# A nanobody against a phage tail tube protein

A tryptophan on a strand of the target, with a phenylalanine and isoleucines nearby, marked the site on this tail tube protein from an unclassified Caudoviricetes phage. Every binding outcome below came from a model, as did every structure, and none was measured.

Target sequence, possibly a single domain: MEKLRRIMIGEKTYPFKIDLNVLEMVQEKYGSVKAFERELFGWRYRKDAEGKQMYSSDGVPMIYIVEPAVTAVKMILPAAVMEGLQIEADEHNRQMEEITEDYILHNCNVPYMDLCVMLQEEFSRCFAAKK

Starting nanobody: QVQLQESGGGLVQAGGSLRVSCAASGRTFGYYTMAWFRQAPGKEREFLAAMDRDGSTAYGDSVRGRFTISRDYAKNSVDLQLDGLRPEDTAVYYCAASPLSFLVAEEEAYLYWGQGTQVTVSS

This is the structural model for those sequences.
Amino acid sequence: MEKLRRIMIGEKTYPFKIDLNVLEMVQEKYGSVKAFERELFGWRYRKDAEGKQMYSSDGVPMIYIVEPAVTAVKMILPAAVMEGLQIEADEHNRQMEEITEDYILHNCNVPYMDLCVMLQEEFSRCFAAKK
Amino acid sequence: QVQLQESGGGLVQAGGSLRVSCAASGRTFGYYTMAWFRQAPGKEREFLAAMDRDGSTAYGDSVRGRFTISRDYAKNSVDLQLDGLRPEDTAVYYCAASPLSFLVAEEEAYLYWGQGTQVTVSS
Repeated sequence: MEKLRRIMIGEKTYPFKIDLNVLEMVQEKYGSVKAFERELFGWRYRKDAEGKQMYSSDGVPMIYIVEPAVTAVKMILPAAVMEGLQIEADEHNRQMEEITEDYILHNCNVPYMDLCVMLQEEFSRCFAAKK
Repeated sequence: QVQLQESGGGLVQAGGSLRVSCAASGRTFGYYTMAWFRQAPGKEREFLAAMDRDGSTAYGDSVRGRFTISRDYAKNSVDLQLDGLRPEDTAVYYCAASPLSFLVAEEEAYLYWGQGTQVTVSS
């Protein structure tokens, strides 16, 4: 029984988790987890005058940072909260709290960039190397 | 949520060597791309080296061949070996972590920073 991360929505905190169930939804919406990752983390390739991707002398892609895409955040936040609620309901042998995607989106008042960091960290947890 | 702690800075003579270490709390070592930067007084912060989640590495042009980034699994740290030190290497050395899973040299891609450790190279 591992304690889930939590996020303030309305007047209380809710659990959230990104796991295989959420990643499946990501793949269905974005075509790949990688395509989604670029939008959630907010980056673009730098391109030369001919439109080709630029690389450092070490072969590292050159990029620039943009704000994480609101559409990516809107997709994954409710999915992650509902997954967290389902996990807690199952753990306590009860039915999941009824909540809508619209309620979550309307009532999450966490500053946008803080919200993005919380989601990015949970996403990265899925791909952390074992120690 | 991620804490980074540098250590190992100090005074060394030109031509000498020093190892700086970056201890990371939690699972930063396994989540994030880790990097070293430095900043001398009056200069912009300079990219030195990075290691991504898979262990791939990249180096800035000014230090390639002299500095080596590595992991220490026993200490859960990312270290930078500084060899062939010169007075112009004098700077505060910073450890940083990026949520991006691949190598990046852009300072703006790094969200978490340590406090820095001073390296001073005397003639």

Numbering runs sequentially along each chain and follows no antibody scheme. The nanobody's CDR3 initially lay across the target's F41, W43, I63 and I65. CDR1 met the helix carrying the target's S124 and R125, while CDR2 and nearby framework reached a target loop at S57 and D58. Each candidate was made from the running best and compared with it.

## The D58 loop and CDR3

The first candidate changed A to K at position 58 in CDR2, and the predicted effect was strongly negative. The alanine had rested against the target's D58, but with lysine the complex could not be modelled with confidence. Although lysine can pair with aspartate, this spot may have lacked room for a long side chain. The starting design remained the running best.

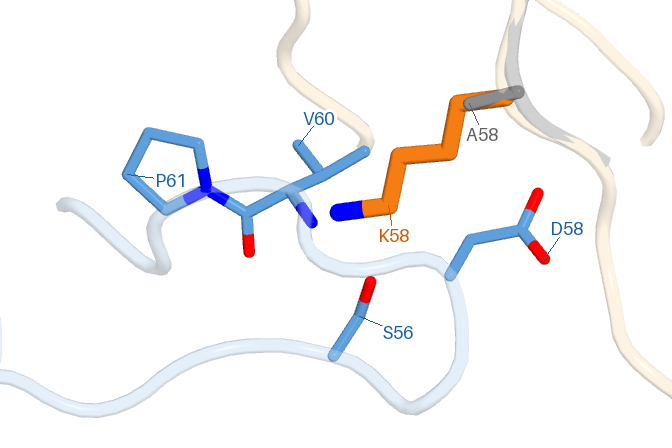
A to K at position 58, laid onto the earlier pose near target S56, D58, V60 and P61, with the old side chain gray, the new one orange and the target blue. Dashes in these pictures mark polar contacts in a single prediction; the discussion ignores those that don't recur across predictions.

Changing L to P at position 103 in CDR3 had a positive predicted effect. Both residues lay against the target's V60, so the differences were elsewhere. The binder's F102 now reached V60, its L111 met V117, and its E106 formed a salt bridge with R46, while its E108 lost a hydrogen bond to the I65 backbone. Proline restricts the backbone and may have settled the loop into a better fit. This candidate became the running best.

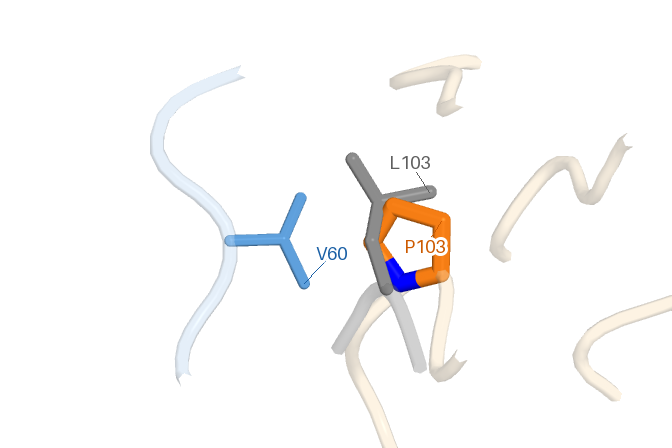
L to P at position 103, beside target V60.

For P to L at position 99, also in CDR3, the predicted effect was positive. The proline had touched the target's F41, and its backbone had hydrogen-bonded to S124. Leucine gave up that bond but extended from F41 to Q120 and E121, plausibly filling space between the aromatic ring and the helix. The backbone of the binder's Q1 gained a hydrogen bond to E121, and the salt bridge to the target's R46 disappeared. The leucine was carried forward.

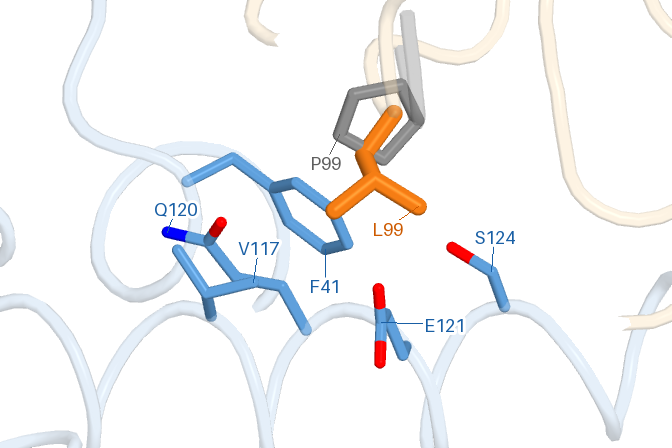
P to L at position 99, among target F41, V117, Q120, E121 and S124.

## The E121 helix and the I63 strand

In CDR1, G to S at position 30 was neutral in the prediction. Glycine had only grazed the target's A128 and A129, and serine grazed A128, so there was little contact to gain or lose. The binder's R53 also came away from the target's F127. The running best stayed as it was.

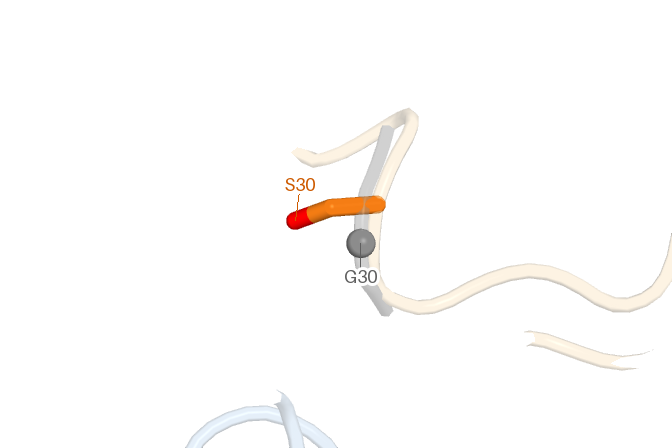
G to S at position 30, with no target residue near enough to draw.

The predicted effect of V to P at position 104 in CDR3 was negligible. Proline sat against the target's I63 as valine had, although the binder's A109 lost touch with I65. Either compact, nonpolar side chain seemed to serve, and valine stayed.

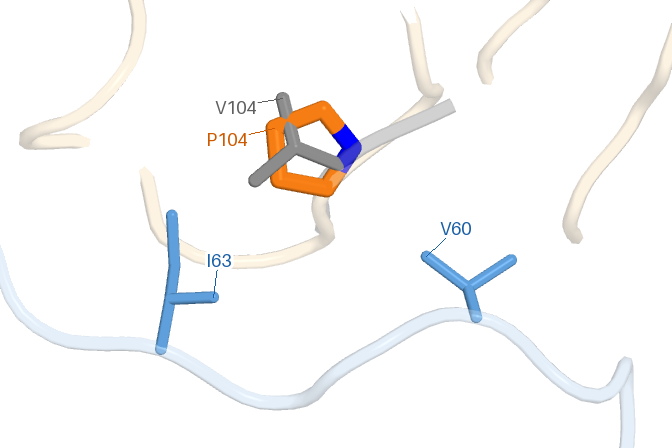
V to P at position 104, near target V60 and I63.

The next candidate combined G to S at position 30 with Y to I at position 31, for a positive predicted effect. Serine still only brushed the target's A128 and A129. Tyrosine had leaned on R125 and A128, whereas isoleucine lay along the helix against E121, S124 and R125. Even charged residues have carbon-rich stems that a nonpolar side chain can cover. Since the serine alone had been neutral, isoleucine was the likelier source of the gain, though it was not tested separately. Both mutations entered the running best.

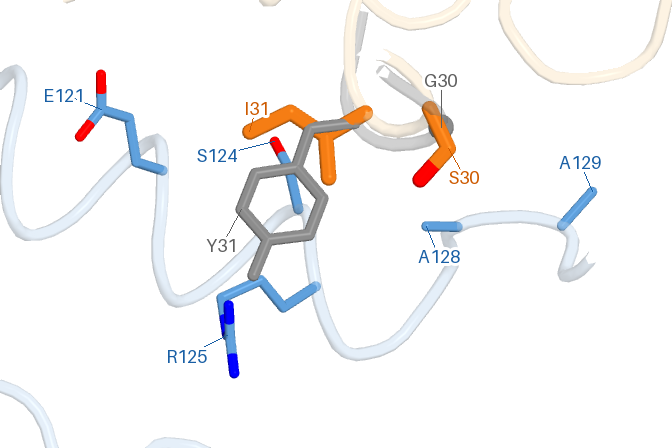
Y to I at position 31 and G to S at position 30, by target E121, S124, R125, A128 and A129.

With S to T at position 30, the predicted effect was neutral. Threonine traded the faint contacts with the target's A128 and A129 for packing against K131. A flexible lysine at the edge of the site probably offered little to hold, and serine was retained.

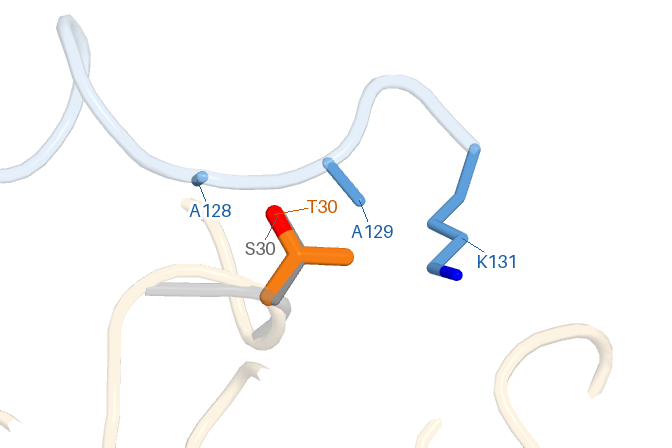
S to T at position 30, near target A128, A129 and K131.

Replacing R with W at position 27 in CDR1 also gave a neutral prediction. Arginine had formed a salt bridge with the target's E121 while sitting close to the like-charged R5. Tryptophan removed both the attraction and the repulsion, and lay against R5, E121 and R125. These changes may have cancelled out, and the running best kept its arginine.

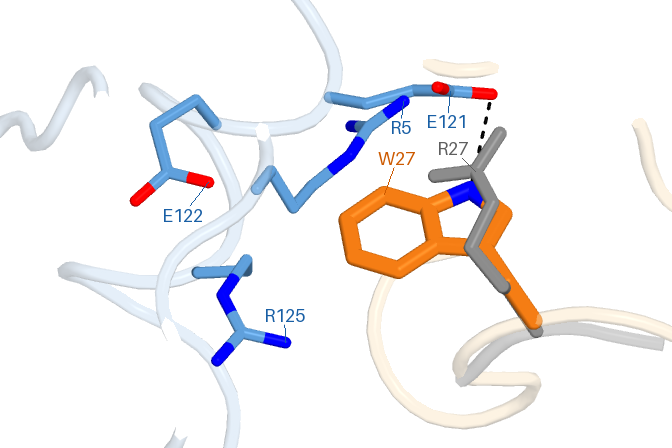
R to W at position 27, among target R5, E121, E122 and R125.

Together, R to L at position 27 and L to F at position 99 had a negative predicted effect. Leucine 27 lost the salt bridge and found no lasting partner, while phenylalanine kept the contacts with the target's F41, Q120 and E121. The binder's I31 reached A128, but its Y32 and Y112 both lost hydrogen bonds to E121. Leaving that carboxylate with fewer polar partners may have been costly, though neither mutation could be blamed individually. Both were dropped.

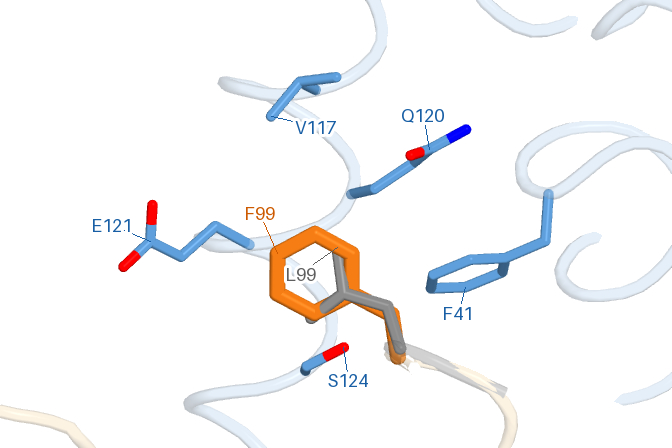
L to F at position 99, with target F41, V117, Q120, E121 and S124.

## CDR2 and the polar contacts

For Y to K at position 59 in CDR2, the predicted effect was neutral. Both residues hydrogen-bonded to the target's D58 through their backbone, which any ordinary side chain could leave intact. The added charge formed no salt bridge, and tyrosine stayed.

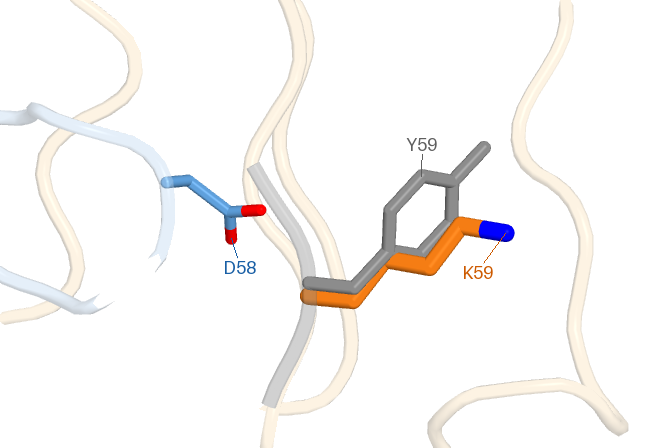
Y to K at position 59, beside target D58.

A strongly negative predicted effect followed from R to D at position 53 in CDR2 together with L to F at position 99. Arginine had lain against the target's F127, but the shorter aspartate only skimmed F127, A128 and A129, and its negative charge was a poor match for an aromatic ring. Phenylalanine added V117 to the leucine's target contacts, while the binder's S101 lost its hydrogen bond to E37. Either mutation could have contributed, and neither was kept.

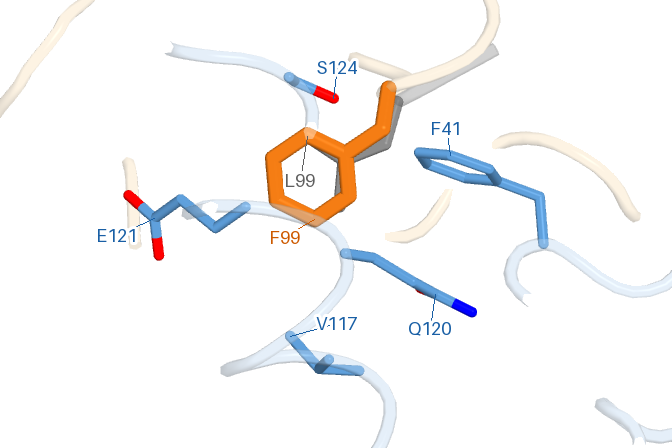
L to F at position 99, shown against target F41, V117, Q120, E121 and S124.

Pairing Y to R at position 59 with S to T at position 101 in CDR3 produced a negative predicted effect. The backbone bond from position 59 to the target's D58 survived, and threonine bonded to E37 as serine had. The contacts did not explain the decline, and the running best was unchanged.

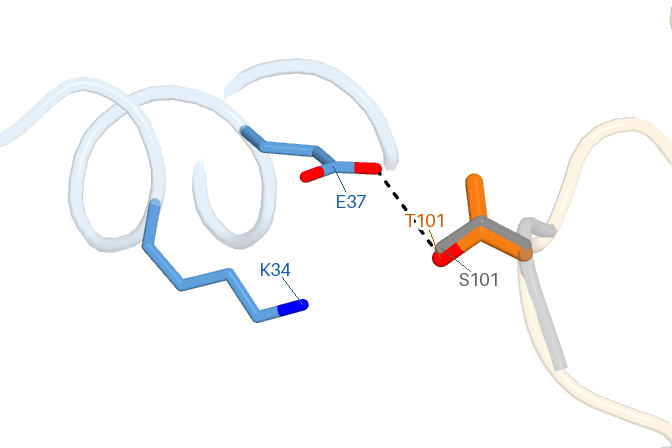
S to T at position 101, near target K34 and E37.

Back in CDR1, the predicted effect of Y to W at position 32 was negligible. Tyrosine's hydrogen bond to the target's E121 gave way to packing against the same residue, and the binder's Y112 also lost its bond to E121. The larger ring may have made up the difference, but it was not adopted.

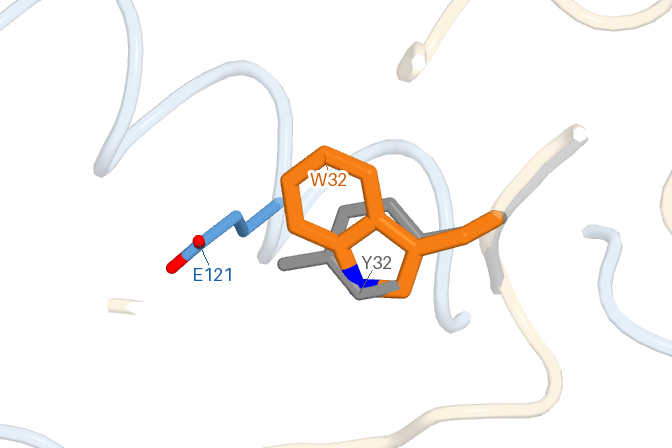
Y to W at position 32, beside target E121.

Y to F at position 32 was likewise neutral in the prediction. Without the hydroxyl, the residue lost its bond to the target's E121 and made no persistent contact. That bond therefore seemed dispensable, perhaps because water competes well for it. Tyrosine remained in the running best.

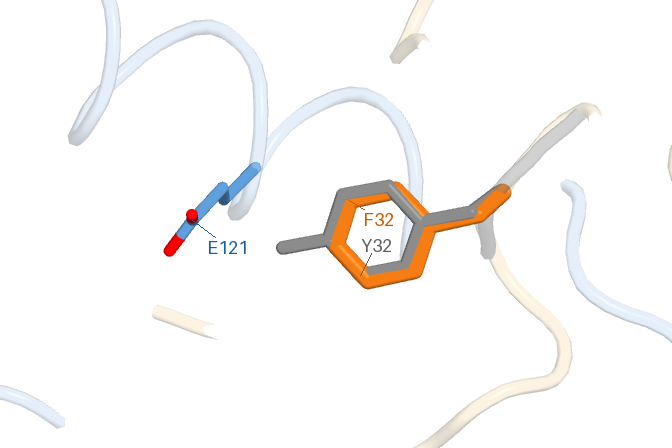
Y to F at position 32, beside target E121.

## The W43 patch and its flanks

In CDR3, E to D at position 106 combined with A to P at position 109 had a strongly negative predicted effect. Glutamate had packed against the target's I63 and hydrogen-bonded to its backbone. Aspartate, one carbon shorter, lost that bond and only brushed R46 and I63. Proline kept the contact with I65, while the binder's A58 came away from D58. Insufficient reach at position 106 was a plausible cause, but the proline could also have distorted the loop. Both mutations were discarded.

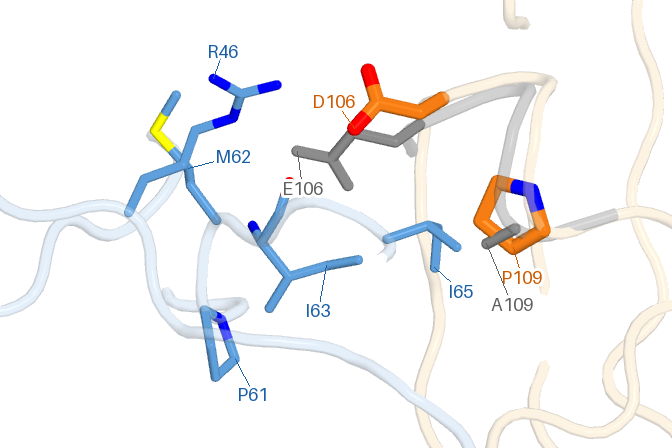
E to D at position 106 and A to P at position 109, by target R46, P61, M62, I63 and I65.

The predicted effect was neutral for R to K at position 27 with F to W at position 102. Lysine held no stable target contact, losing both the E121 salt bridge and the proximity to R5. Tryptophan kept the phenylalanine's contacts with the target's W43 and I63 but not P61. The binder's S101 and P103 also lost E37 and V60, respectively. The larger aromatic surface may have offset these losses, but the running best stood.

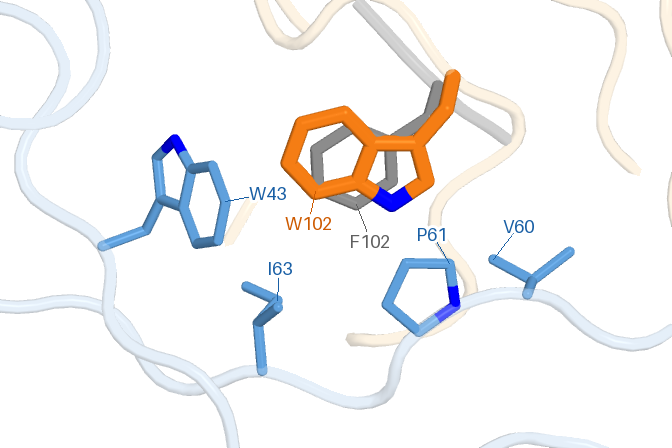
F to W at position 102, among target W43, V60, P61 and I63.

I to S at position 31 gave a negative predicted effect. Isoleucine had spanned the target's E121, S124 and R125, whereas serine reached only S124. Read alongside the earlier tyrosine, this suggested that the helix suited a medium-sized nonpolar side chain. Isoleucine stayed.

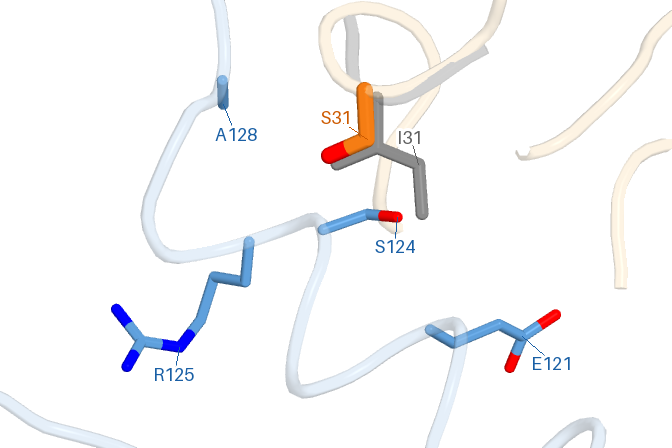
I to S at position 31, with target E121, S124, R125 and A128.

For L to W at position 100 in CDR3, the predicted effect was strongly negative. Leucine had nestled against the target's F41 and W43, and tryptophan extended further, to I63 and I65. The binder's L99 gained a backbone bond to S124, but its V104 lost I63 and its E106 lost the bond to the I63 backbone. The bulky ring probably displaced its neighbours from the strand, so touching more of the target did not mean fitting better. Leucine was retained.

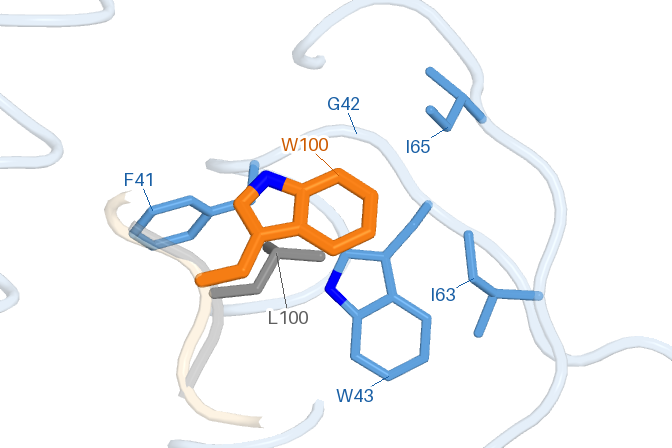
L to W at position 100, among target F41, G42, W43, I63 and I65.

## The whole interface

The best design carried G to S at position 30, Y to I at position 31, P to L at position 99 and L to P at position 103. Its predicted binding was far better than that of the start, and its interface was modelled with confidence.

Final nanobody: QVQLQESGGGLVQAGGSLRVSCAASGRTFSIYTMAWFRQAPGKEREFLAAMDRDGSTAYGDSVRGRFTISRDYAKNSVDLQLDGLRPEDTAVYYCAASLLSFPVAEEEAYLYWGQGTQVTVSS

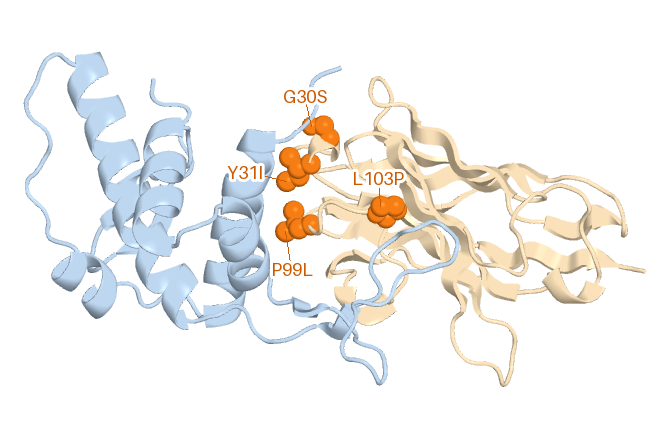
The final complex, with the target pale blue, the binder pale orange and the side chains that differ from the start as orange spheres.

## What this target wants from a binder

The predictions favored a closely fitted CDR3 over the target's F41, W43, V60, I63 and I65. In the binder, that meant leucine at positions 99 and 100, an aromatic ring at 102, proline at 103 and a compact nonpolar residue at 104. Isoleucine at 31 suited the target helix from E121 to R125. Alanine at 58 was preferred over lysine, while binder positions 27, 30, 32 and 59 tolerated some variation.

The predictions argued against tryptophan at binder position 100, lysine at 58 and serine at 31. They also supported keeping glutamate at 106 for its reach to the target's I63 backbone and arginine at 53 against F127, although those residues were changed only in pairs. The same doubt applied to phenylalanine at 99, threonine at 101 and proline at 109, which appeared only in unfavorable combinations. Overall, the predictions favored nonpolar side chains sized to the available space over extra bulk or charge.